# An antibody Fv on the helical face of an EthD domain

The surface we are looking at is mostly helix, with a bit of adjoining loop, and it mixes charged side chains with nonpolar ones. It belongs to our target, an EthD domain-containing protein from Sphingomonadaceae. The binder covering it is an antibody Fv, with a heavy chain (HC) and a light chain (LC).

Target sequence: MTVTVITLLKRRQGMSPQDFRAYYEGNHRKIGEAVLSGYATRYVRRYLTPMDGIDEPFDFDVVMEIDFPDEPTRDACFAALGDPQTLAMIVEDEEKLFDRSRIRTFTVTESASVMAR

Starting Fv: VH: EVQLQESGPSLVKPSQTLSLTCSVTGDSITNGSWSWIRKFPGNKLEYMGYINDEGDTDYHPSLKSRISITRDTSKNQYYLQLNSVTTEDTATYYCASENEFVWGAGTTVTVSS VL: DIVLTQSPATLSVTPGDSVSLSCRASQSIFMLLHWYQQKSHESPRLLIKYAKTLQSGIPSRFSGSGSGTDFTLSINSVETEDFGMYFCQQSKENIHTFGGGTKLEIK

Predicted structure:
Amino acid sequence: MTVTVITLLKRRQGMSPQDFRAYYEGNHRKIGEAVLSGYATRYVRRYLTPMDGIDEPFDFDVVMEIDFPDEPTRDACFAALGDPQTLAMIVEDEEKLFDRSRIRTFTVTESASVMAR
Amino acid sequence: EVQLQESGPSLVKPSQTLSLTCSVTGDSITNGSWSWIRKFPGNKLEYMGYINDEGDTDYHPSLKSRISITRDTSKNQYYLQLNSVTTEDTATYYCASENEFVWGAGTTVTVSS
Amino acid sequence: DIVLTQSPATLSVTPGDSVSLSCRASQSIFMLLHWYQQKSHESPRLLIKYAKTLQSGIPSRFSGSGSGTDFTLSINSVETEDFGMYFCQQSKENIHTFGGGTKLEIK
């Protein structure tokens, strides 16, 4: 059964949504792919647009999803991210696009409805 | 499995335009980025440029003035056009999937009068 | 431009020897380095992506190490099928660059 981790992310102050997406997809994504390689089965950035068109300060800009094949693989991945050199480089790049005080990471328990055809 | 195959002329005269086609099967060219790479005599590899999932391109700085990469999503093909070729453009040309790290078989193009 | 320097240019070995191939980047590329093998008349085959991740179907005698600027491809107990060209590639920049290659040949 797939194991999912969700991270909520806010762009740093002074960054437009357009510049944020450009930096994330052009730069930070590559770091993410490298550090998740060998562990994750899926790495997704979902960019959020408020349906009411109102950009609230408390809103997040991205829901990021990482899927793993099992909990041991997830735990091994996060342990590897704890390597001081790896962590320092990740944090340095995160400061370029995220408000790091707002990074929130969650494990997920899913309950799904079966929808009629 | 994604597969790529290059096609086009094996001989082109100096000052002409080199045109190559990459035919892709096993994936849509609207998924991820697709590139052209060439290998010169002497085993030097040069990344020429790519076309991304939105159809945007970027090119090696030395080629920008004479290179074009385009695509036809209905045929699942993308193309290389290199203008004003010289003998220095003699190489084996590969197309490649950026997401899968898979290369085509390569096609050797000789630029000679 | 990020320059990748591979050494040695040629490595002559007997099957059963263990070898290390070097790739050095002109600036830090984190782990955004990939290793390819190319045999005569074949297209390049990916061996290792992101410095260390061995690809499916590649024998476990191959391994990669390094980060930043200094990277190594190791082959434990070279087999006759391993002879050929080896290239490193960086993907930190969208316009990638390759090393000059190392030829692994039989002694």
């Amino acid at each position: 059964m797939t194991v999912t981790v969700i991270t909520l992310l806010k762009r740093r102050q002074g960054m437009s949504p357009q510049d944020f997406r450009a930096y994330y997809e052009g730069n930070h994504r590559k770091i993410g792919e490298a550090v998740l390689s060998g562990y994750a089965t899926r790495y997704v950035r979902r960019y959020l647009t408020p349906m009411d068109g109102i950009d609230e300060p408390f809103d997040f800009d991205v829901v990021m999803e990482i899927d793993f094949p099992d909990e041991p693989t997830r735990d091994a991945c996060f342990a590897a991210l704890g390597d001081p050199q790896t962590l320092a480089m990740i944090v340095e790049d995160e400061e370029k696009l995220f408000d790091r005080s707002r990074i929130r990471t969650f494990t997920v328990t899913e309950s799904a409805s079966v929808m009629a055809r | 499995e994604v597969q790529l195959q290059e096609s086009g002329p094996s001989l082109v005269k100096p000052s002409q335009t080199l045109s190559l086609t990459c035919s892709v099967t096993g994936d849509s060219i609207t998924n991820g980025s697709w590139s052209w790479i060439r290998k010169f005599p002497g085993n030097k590899l040069e990344y020429m440029g790519y076309i991304n999932d939105e159809g945007d391109t970027d090119y090696h700085p030395s080629l920008k003035s004479r290179i074009s990469i385009t695509r036809d999503t209905s045929k699942n093909q993308y193309y290389l056009q290199l203008n004003s070729v010289t003998t220095e453009d003699t190489a084996t040309y590969y197309c490649a999937s950026e997401n899968e790290f898979v290369w085509g078989a390569g096609t050797t193009v000789t630029v000679s009068s | 431009d990020i320059v990748l320097t591979q050494s040695p240019a040629t490595l002559s070995v007997t099957p059963g020897d263990s070898v290390s191939l070097s790739c050095r980047a002109s600036q830090s590329i984190f782990m955004l380095l990939h290793w390819y093998q190319q045999k005569s008349h074949e297209s390049p085959r990916l061996l290792i992506k992101y410095a260390k991740t061995l690809q499916s179907g590649i024998p476990s005698r191959f391994s990669g190490s390094g980060s930043g600027t200094d990277f190594t491809l190791s082959i434990n107990s070279v087999e006759t099928e391993d002879f050929g060209m080896y290239f490193c590639q960086q993907s930190k920049e969208n316009i990638h660059t390759f090393g000059g290659g190392t030829k692994l040949e039989i002694k």

Numbering runs sequentially along each chain, with no antibody scheme, and residues without an HC or LC label belong to the target. Every structure and binding outcome here is a prediction, with no affinity measurement behind it.

At the outset, the light chain makes the steady contacts. In CDR-L1, LC F30 rests on I31, V35 and M89, while LC L32 lies against K30. In CDR-L2, LC Y50 hydrogen-bonds to E33 and touches A34 and S37, and LC T53 hydrogen-bonds to S37. In CDR-L3, LC N94 and the backbone of LC K92 hydrogen-bond to K30. Each candidate is built on the current lead and compared with it.

## Around R21 and G26

We begin with HC E54M/LC N94T, which is predicted to boost binding and becomes the current lead. In CDR-H2, the glutamate has no steady contact, whereas the methionine lies against R21, and neighboring HC D53 gains a salt bridge to that arginine. The threonine trades the asparagine's hydrogen bond to K30 for contact with G26. Nearby, LC L32 picks up I31 and LC K92 loses its backbone bond. Engaging the heavy chain plausibly helps, but we cannot divide the credit between the mutations.

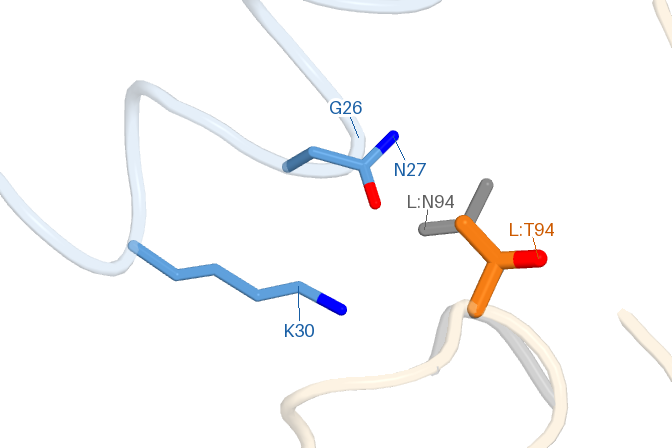
LC N94T near target G26, N27 and K30, with the old binder laid onto the new pose; in close-ups the old side chain is gray, the new one orange and the target blue. Throughout, dashed lines are the polar contacts of just the one model drawn; only those that persist from model to model count as bonds in the text.

## The light chain over K30 and its neighbors

With LC F30S, computed binding goes down sharply. The phenylalanine spans the nonpolar side chains of I31, V35 and M89, and with serine the Fv can no longer be placed reliably. A small hydroxyl side chain probably leaves too much of that patch uncovered.

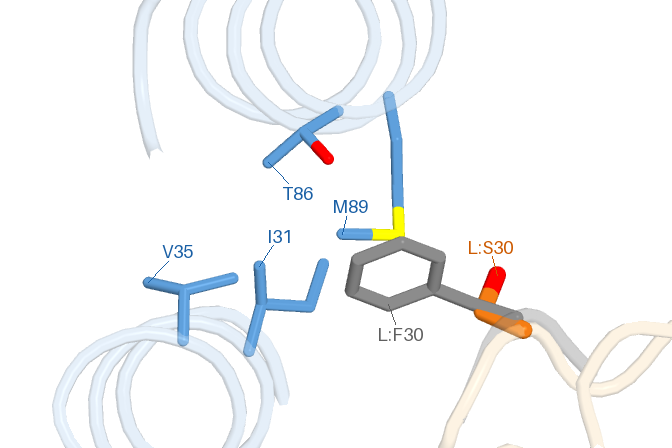
LC F30S with target I31, V35, T86 and M89.

Next, LC S91G comes out behind in the prediction. This CDR-L3 serine touches K30 and hydrogen-bonds to it through the backbone. Glycine keeps the bond but gives up the packing, and LC H96 loses its hydrogen bond to K30, although LC Y50 now touches the lysine. Having a side chain here seems to help hold K30.

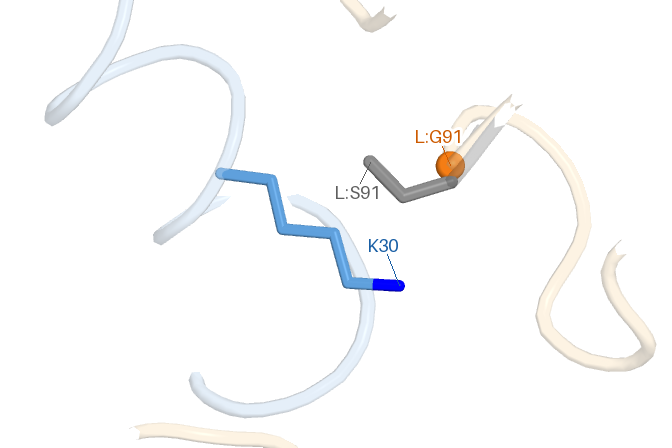
LC S91G beside target K30.

LC L32F/K92S is computed to be strongly unfavorable. In the lead, the leucine sits against K30 and I31, while LC K92 only grazes N27 and M89. The candidate has no dependable binding pose. Crowding by the new ring is one possibility, though either mutation could contribute.

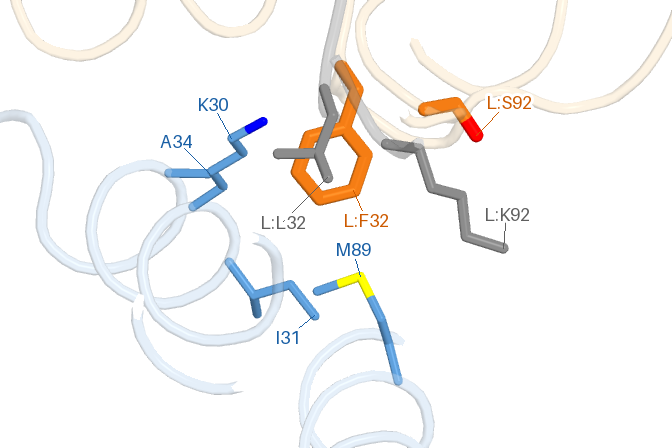
LC L32F/K92S with target K30, I31, A34 and M89.

The pairing HC M54D/LC L32F also falls far behind in the prediction, and its placement is uncertain. It replaces both the methionine against R21 and the leucine against K30 and I31. Aspartate might seem a natural partner for arginine, but with LC L32F present we cannot judge it separately.

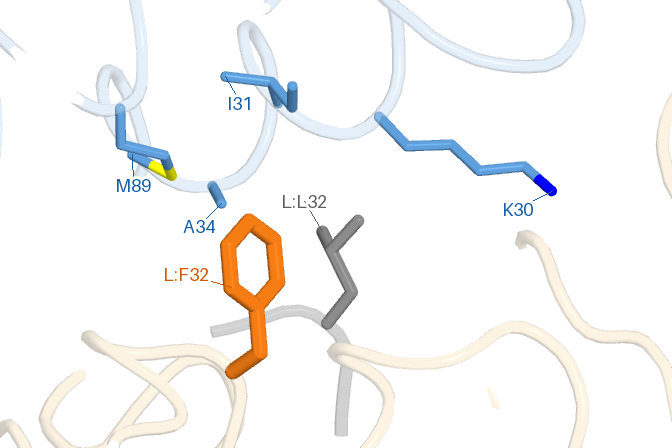
LC L32F with target K30, I31, A34 and M89.

LC F30L/Y50F is much inferior by the score. Leucine keeps I31 and M89 but misses V35. Phenylalanine at LC 50 still lies on E33 and A34, but has no hydroxyl to bond with E33. LC M31 gains contact with M89, and LC H96 loses its bond to K30. Both mutations look conservative, yet each removes a specific interaction, and either loss could matter.

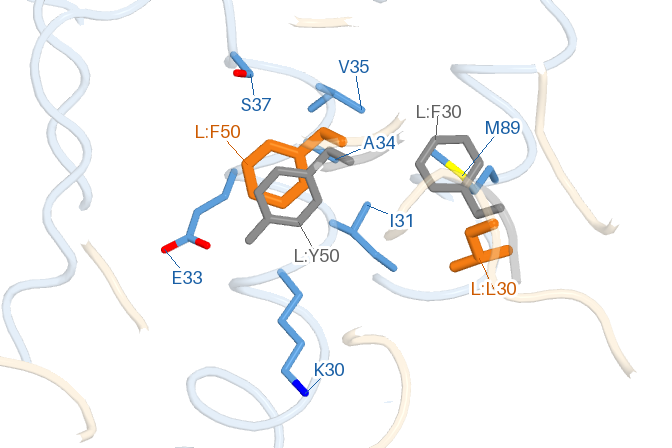
LC F30L/Y50F with target K30, I31, E33, A34, V35, S37 and M89.

On its own, LC F30T is predicted to diminish binding greatly. As with serine, no trustworthy pose emerges. Threonine's extra methyl group apparently cannot replace a ring that reaches across I31, V35 and M89.

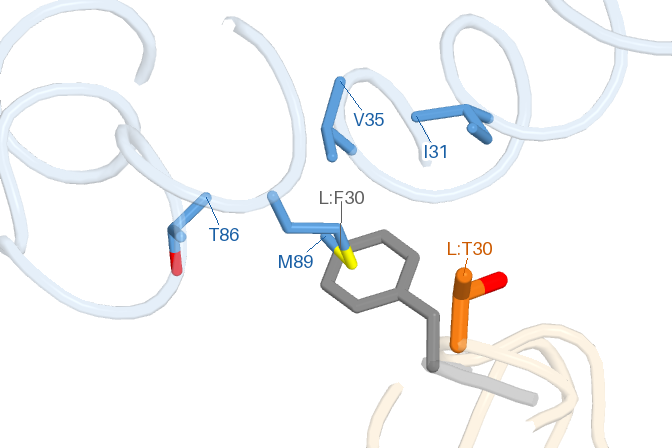
LC F30T with target I31, V35, T86 and M89.

Now take LC S91D: computed binding goes up, and this becomes the current lead. Aspartate keeps serine's packing against K30, and a salt bridge takes the place of the backbone hydrogen bond. LC Y50 gains contact with K30 and LC H96 loses its bond there. Those two shifts also occur with glycine, so the likelier source of the gain is the carboxylate meeting the lysine's positive charge.

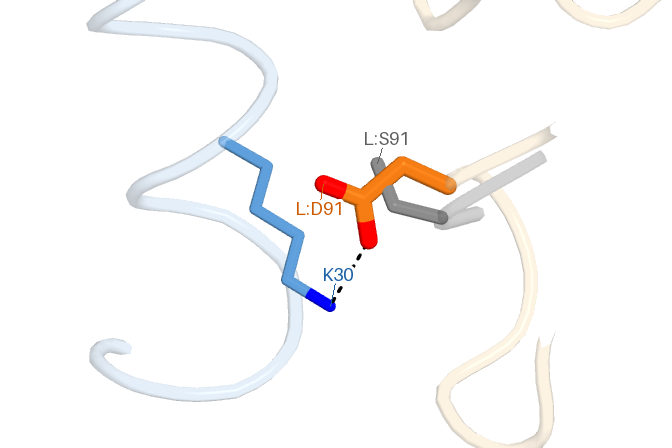
LC S91D beside target K30.

HC M54L/LC F30E is computed to be unfavorable. In this lead's model, HC M54 touches A22, and LC F30 covers V35, T86 and M89. The leucine merely brushes Q18, while the glutamate keeps only M89, which LC M31 also reaches. Both sites lose contact, so the cost may be shared.

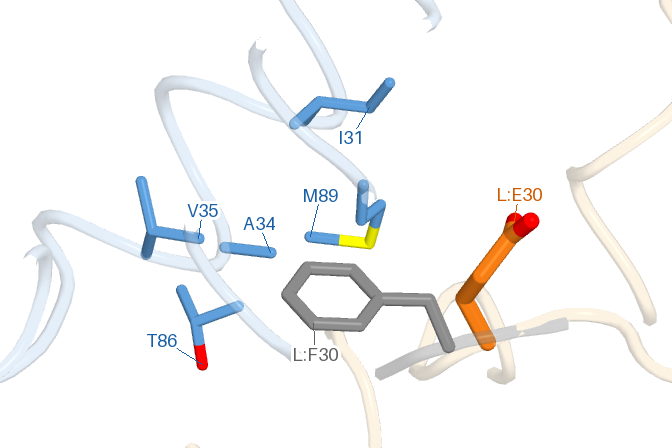
LC F30E with target I31, A34, V35, T86 and M89.

For LC L32F/D91N, computed binding drops steeply and the pose becomes unreliable. Asparagine lacks the charge for the salt bridge to K30, and phenylalanine again replaces the leucine against K30 and I31. Since every candidate carrying that ring has fared similarly, this says little about asparagine alone.

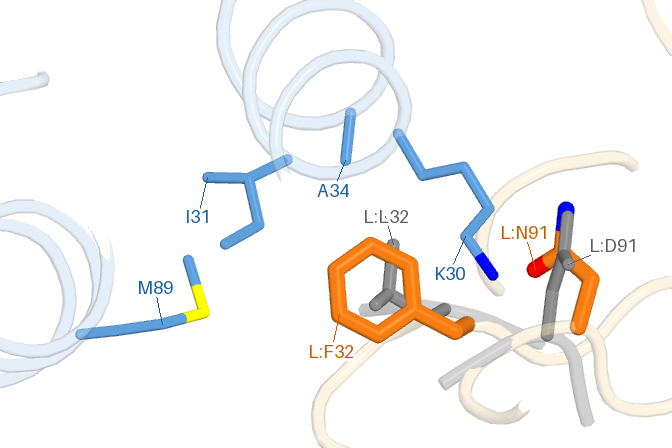
LC L32F/D91N with target K30, I31, A34 and M89.

LC Y50A comes out well behind in the prediction. Tyrosine lies along K30, E33 and A34 and hydrogen-bonds to E33; alanine retains only A34. Other contacts appear: LC K49 forms a salt bridge with E33, LC T53 hydrogen-bonds to S37, and LC T94 touches G26. They apparently cannot make up for the ring and its hydroxyl.

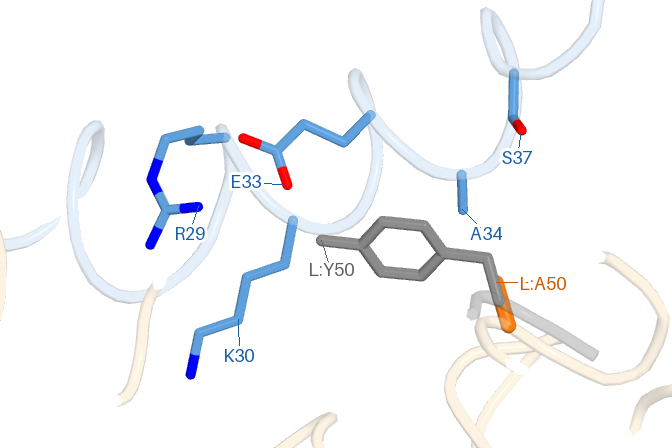
LC Y50A with target R29, K30, E33, A34 and S37.

## The heavy chain facing E25 and G26

HC S33F/E98D is superior by the score, and we carry it forward as the current lead. The CDR-H1 serine makes no steady contact, but phenylalanine reaches E25 and G26. Glycine leaves the helix backbone exposed, which can suit a flat ring. LC D91 also gains a backbone hydrogen bond to K30. In CDR-H3, neither glutamate nor aspartate at HC 98 steadily touches the target. The ring is the more obvious explanation, but an indirect effect of HC E98D remains possible.

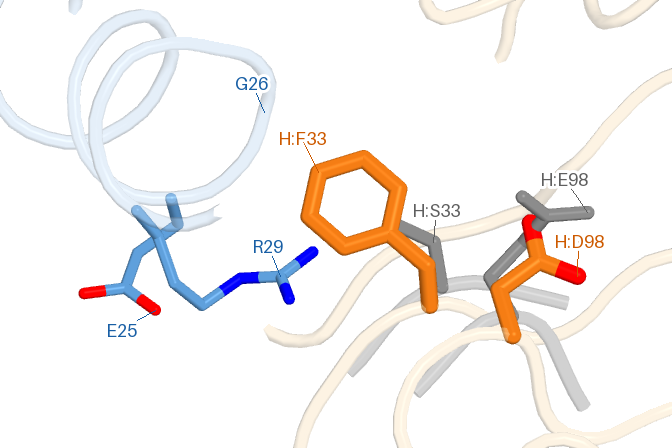
HC S33F/E98D with target E25, G26 and R29.

## CDR-L1 and CDR-L2, from K30 to S37

LC F30D/Y50N is predicted to diminish binding. Aspartate keeps M89 but loses V35 and T86. Asparagine keeps A34 but loses K30 and E33, including the hydrogen bond. LC L32 also lets go of I31 and LC T53 of S37, while LC M31 gains M89. Thinner coverage fits the decline, though the contacts do not explain why it is milder than with LC Y50A alone on the previous lead.

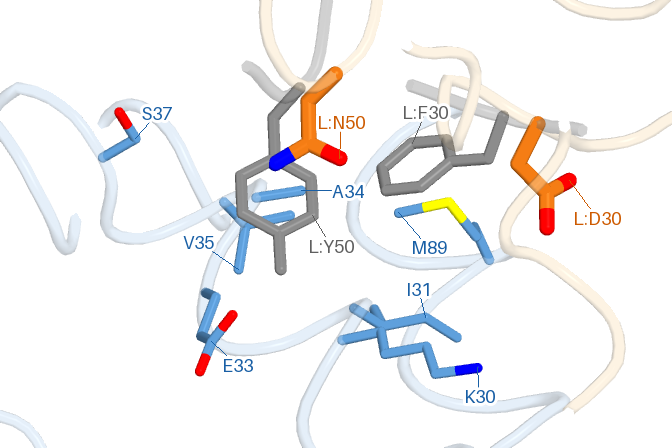
LC F30D/Y50N with target K30, I31, E33, A34, V35, S37 and M89.

With LC T53Y, computed binding holds about level, and the lead keeps its threonine. Both residues touch S37, and tyrosine adds hydrogen bonding to the backbone of A34 and S37. Why that brings no gain is unclear; at an exposed edge, such bonds may simply replace bonds to water.

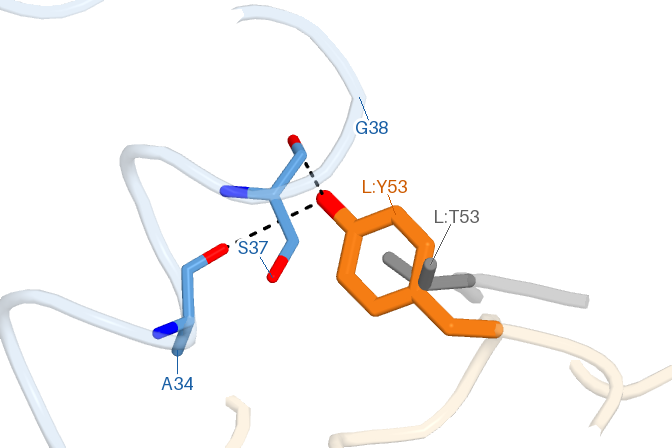
LC T53Y with target A34, S37 and G38.

LC L32Y is computed to be highly unfavorable. Swapping out the leucine against K30 and I31 leaves the Fv without a credible pose. Here the aromatic mutation stands alone, which supports the idea that this spot is too tight for a ring, and that phenylalanine contributes to the earlier declines.

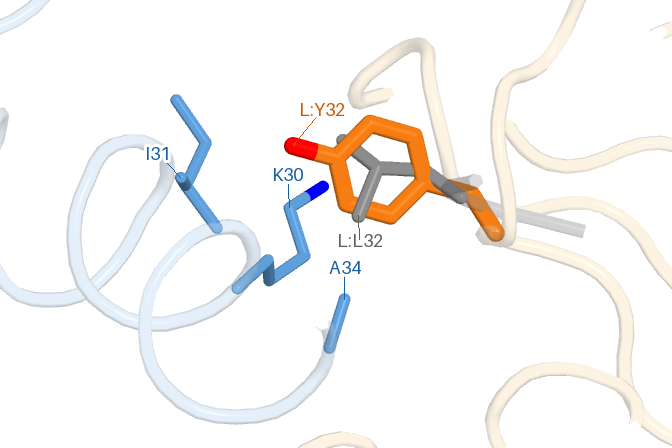
LC L32Y with target K30, I31 and A34.

HC F33L/LC L32R is far inferior by the score, again with no reliable placement. It removes the ring on E25 and G26, and replaces the leucine on K30 and I31 with a long, positive side chain. Crowding or repulsion from K30 is plausible, but the two mutations cannot be separated.

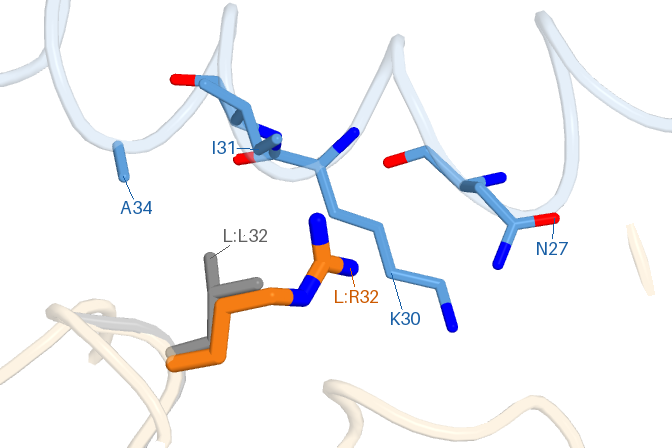
LC L32R near target N27, K30, I31 and A34, with the variant laid onto the earlier design's pose.

LC M31A leaves predicted binding essentially unchanged, so the methionine stays. It rests on A34, which alanine only skims. That contact seems to contribute little, in contrast to those of its neighbors LC F30 and LC L32.

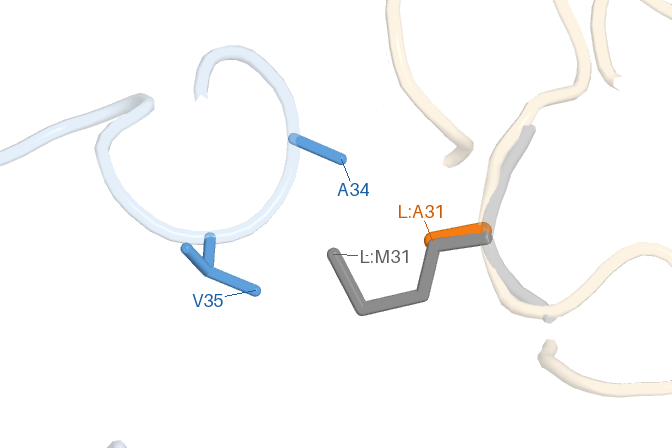
LC M31A with target A34 and V35.

## The whole interface

The best design overall carries HC S33F/E54M/E98D and LC S91D/N94T. It comes out far ahead of the starting Fv in the prediction, and its modelled interface is moderately confident.

Final Fv: VH: EVQLQESGPSLVKPSQTLSLTCSVTGDSITNGFWSWIRKFPGNKLEYMGYINDMGDTDYHPSLKSRISITRDTSKNQYYLQLNSVTTEDTATYYCASDNEFVWGAGTTVTVSS VL: DIVLTQSPATLSVTPGDSVSLSCRASQSIFMLLHWYQQKSHESPRLLIKYAKTLQSGIPSRFSGSGSGTDFTLSINSVETEDFGMYFCQQDKETIHTFGGGTKLEIK

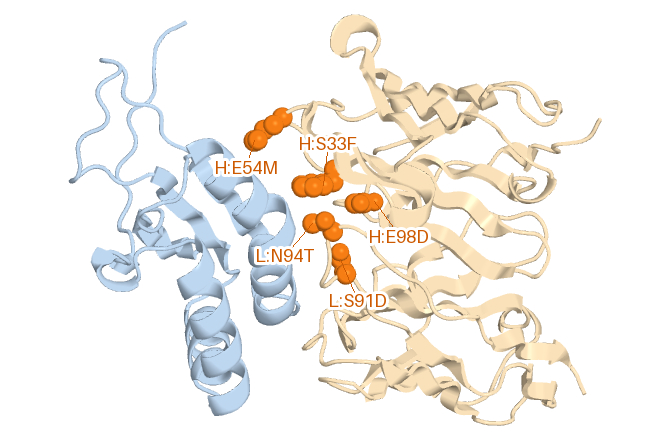
The final complex, with the target pale blue, the binder pale orange and side chains that differ from the start as orange spheres.

So what does this target want? The predictions favor a light chain that surrounds K30, with a negative charge at LC 91 and a compact, nonpolar leucine at LC 32 that also meets I31. They favor aromatic residues on either side: phenylalanine at LC 30 over V35, T86 and M89, and tyrosine at LC 50, lying along the helix and bonding to E33.

They also favor a heavy chain that joins in, with HC F33 on E25 and G26, and HC M54 against R21 beside the HC D53 salt bridge. LC T94 adds contact at G26. Those three mutations each arrive with a partner, so their individual worth is less certain. LC 31 and LC 53 tolerate the replacements tried.

The predictions argue against giving up the ring at LC 30 or LC 50, against glycine at LC 91, and against anything bulkier than leucine at LC 32.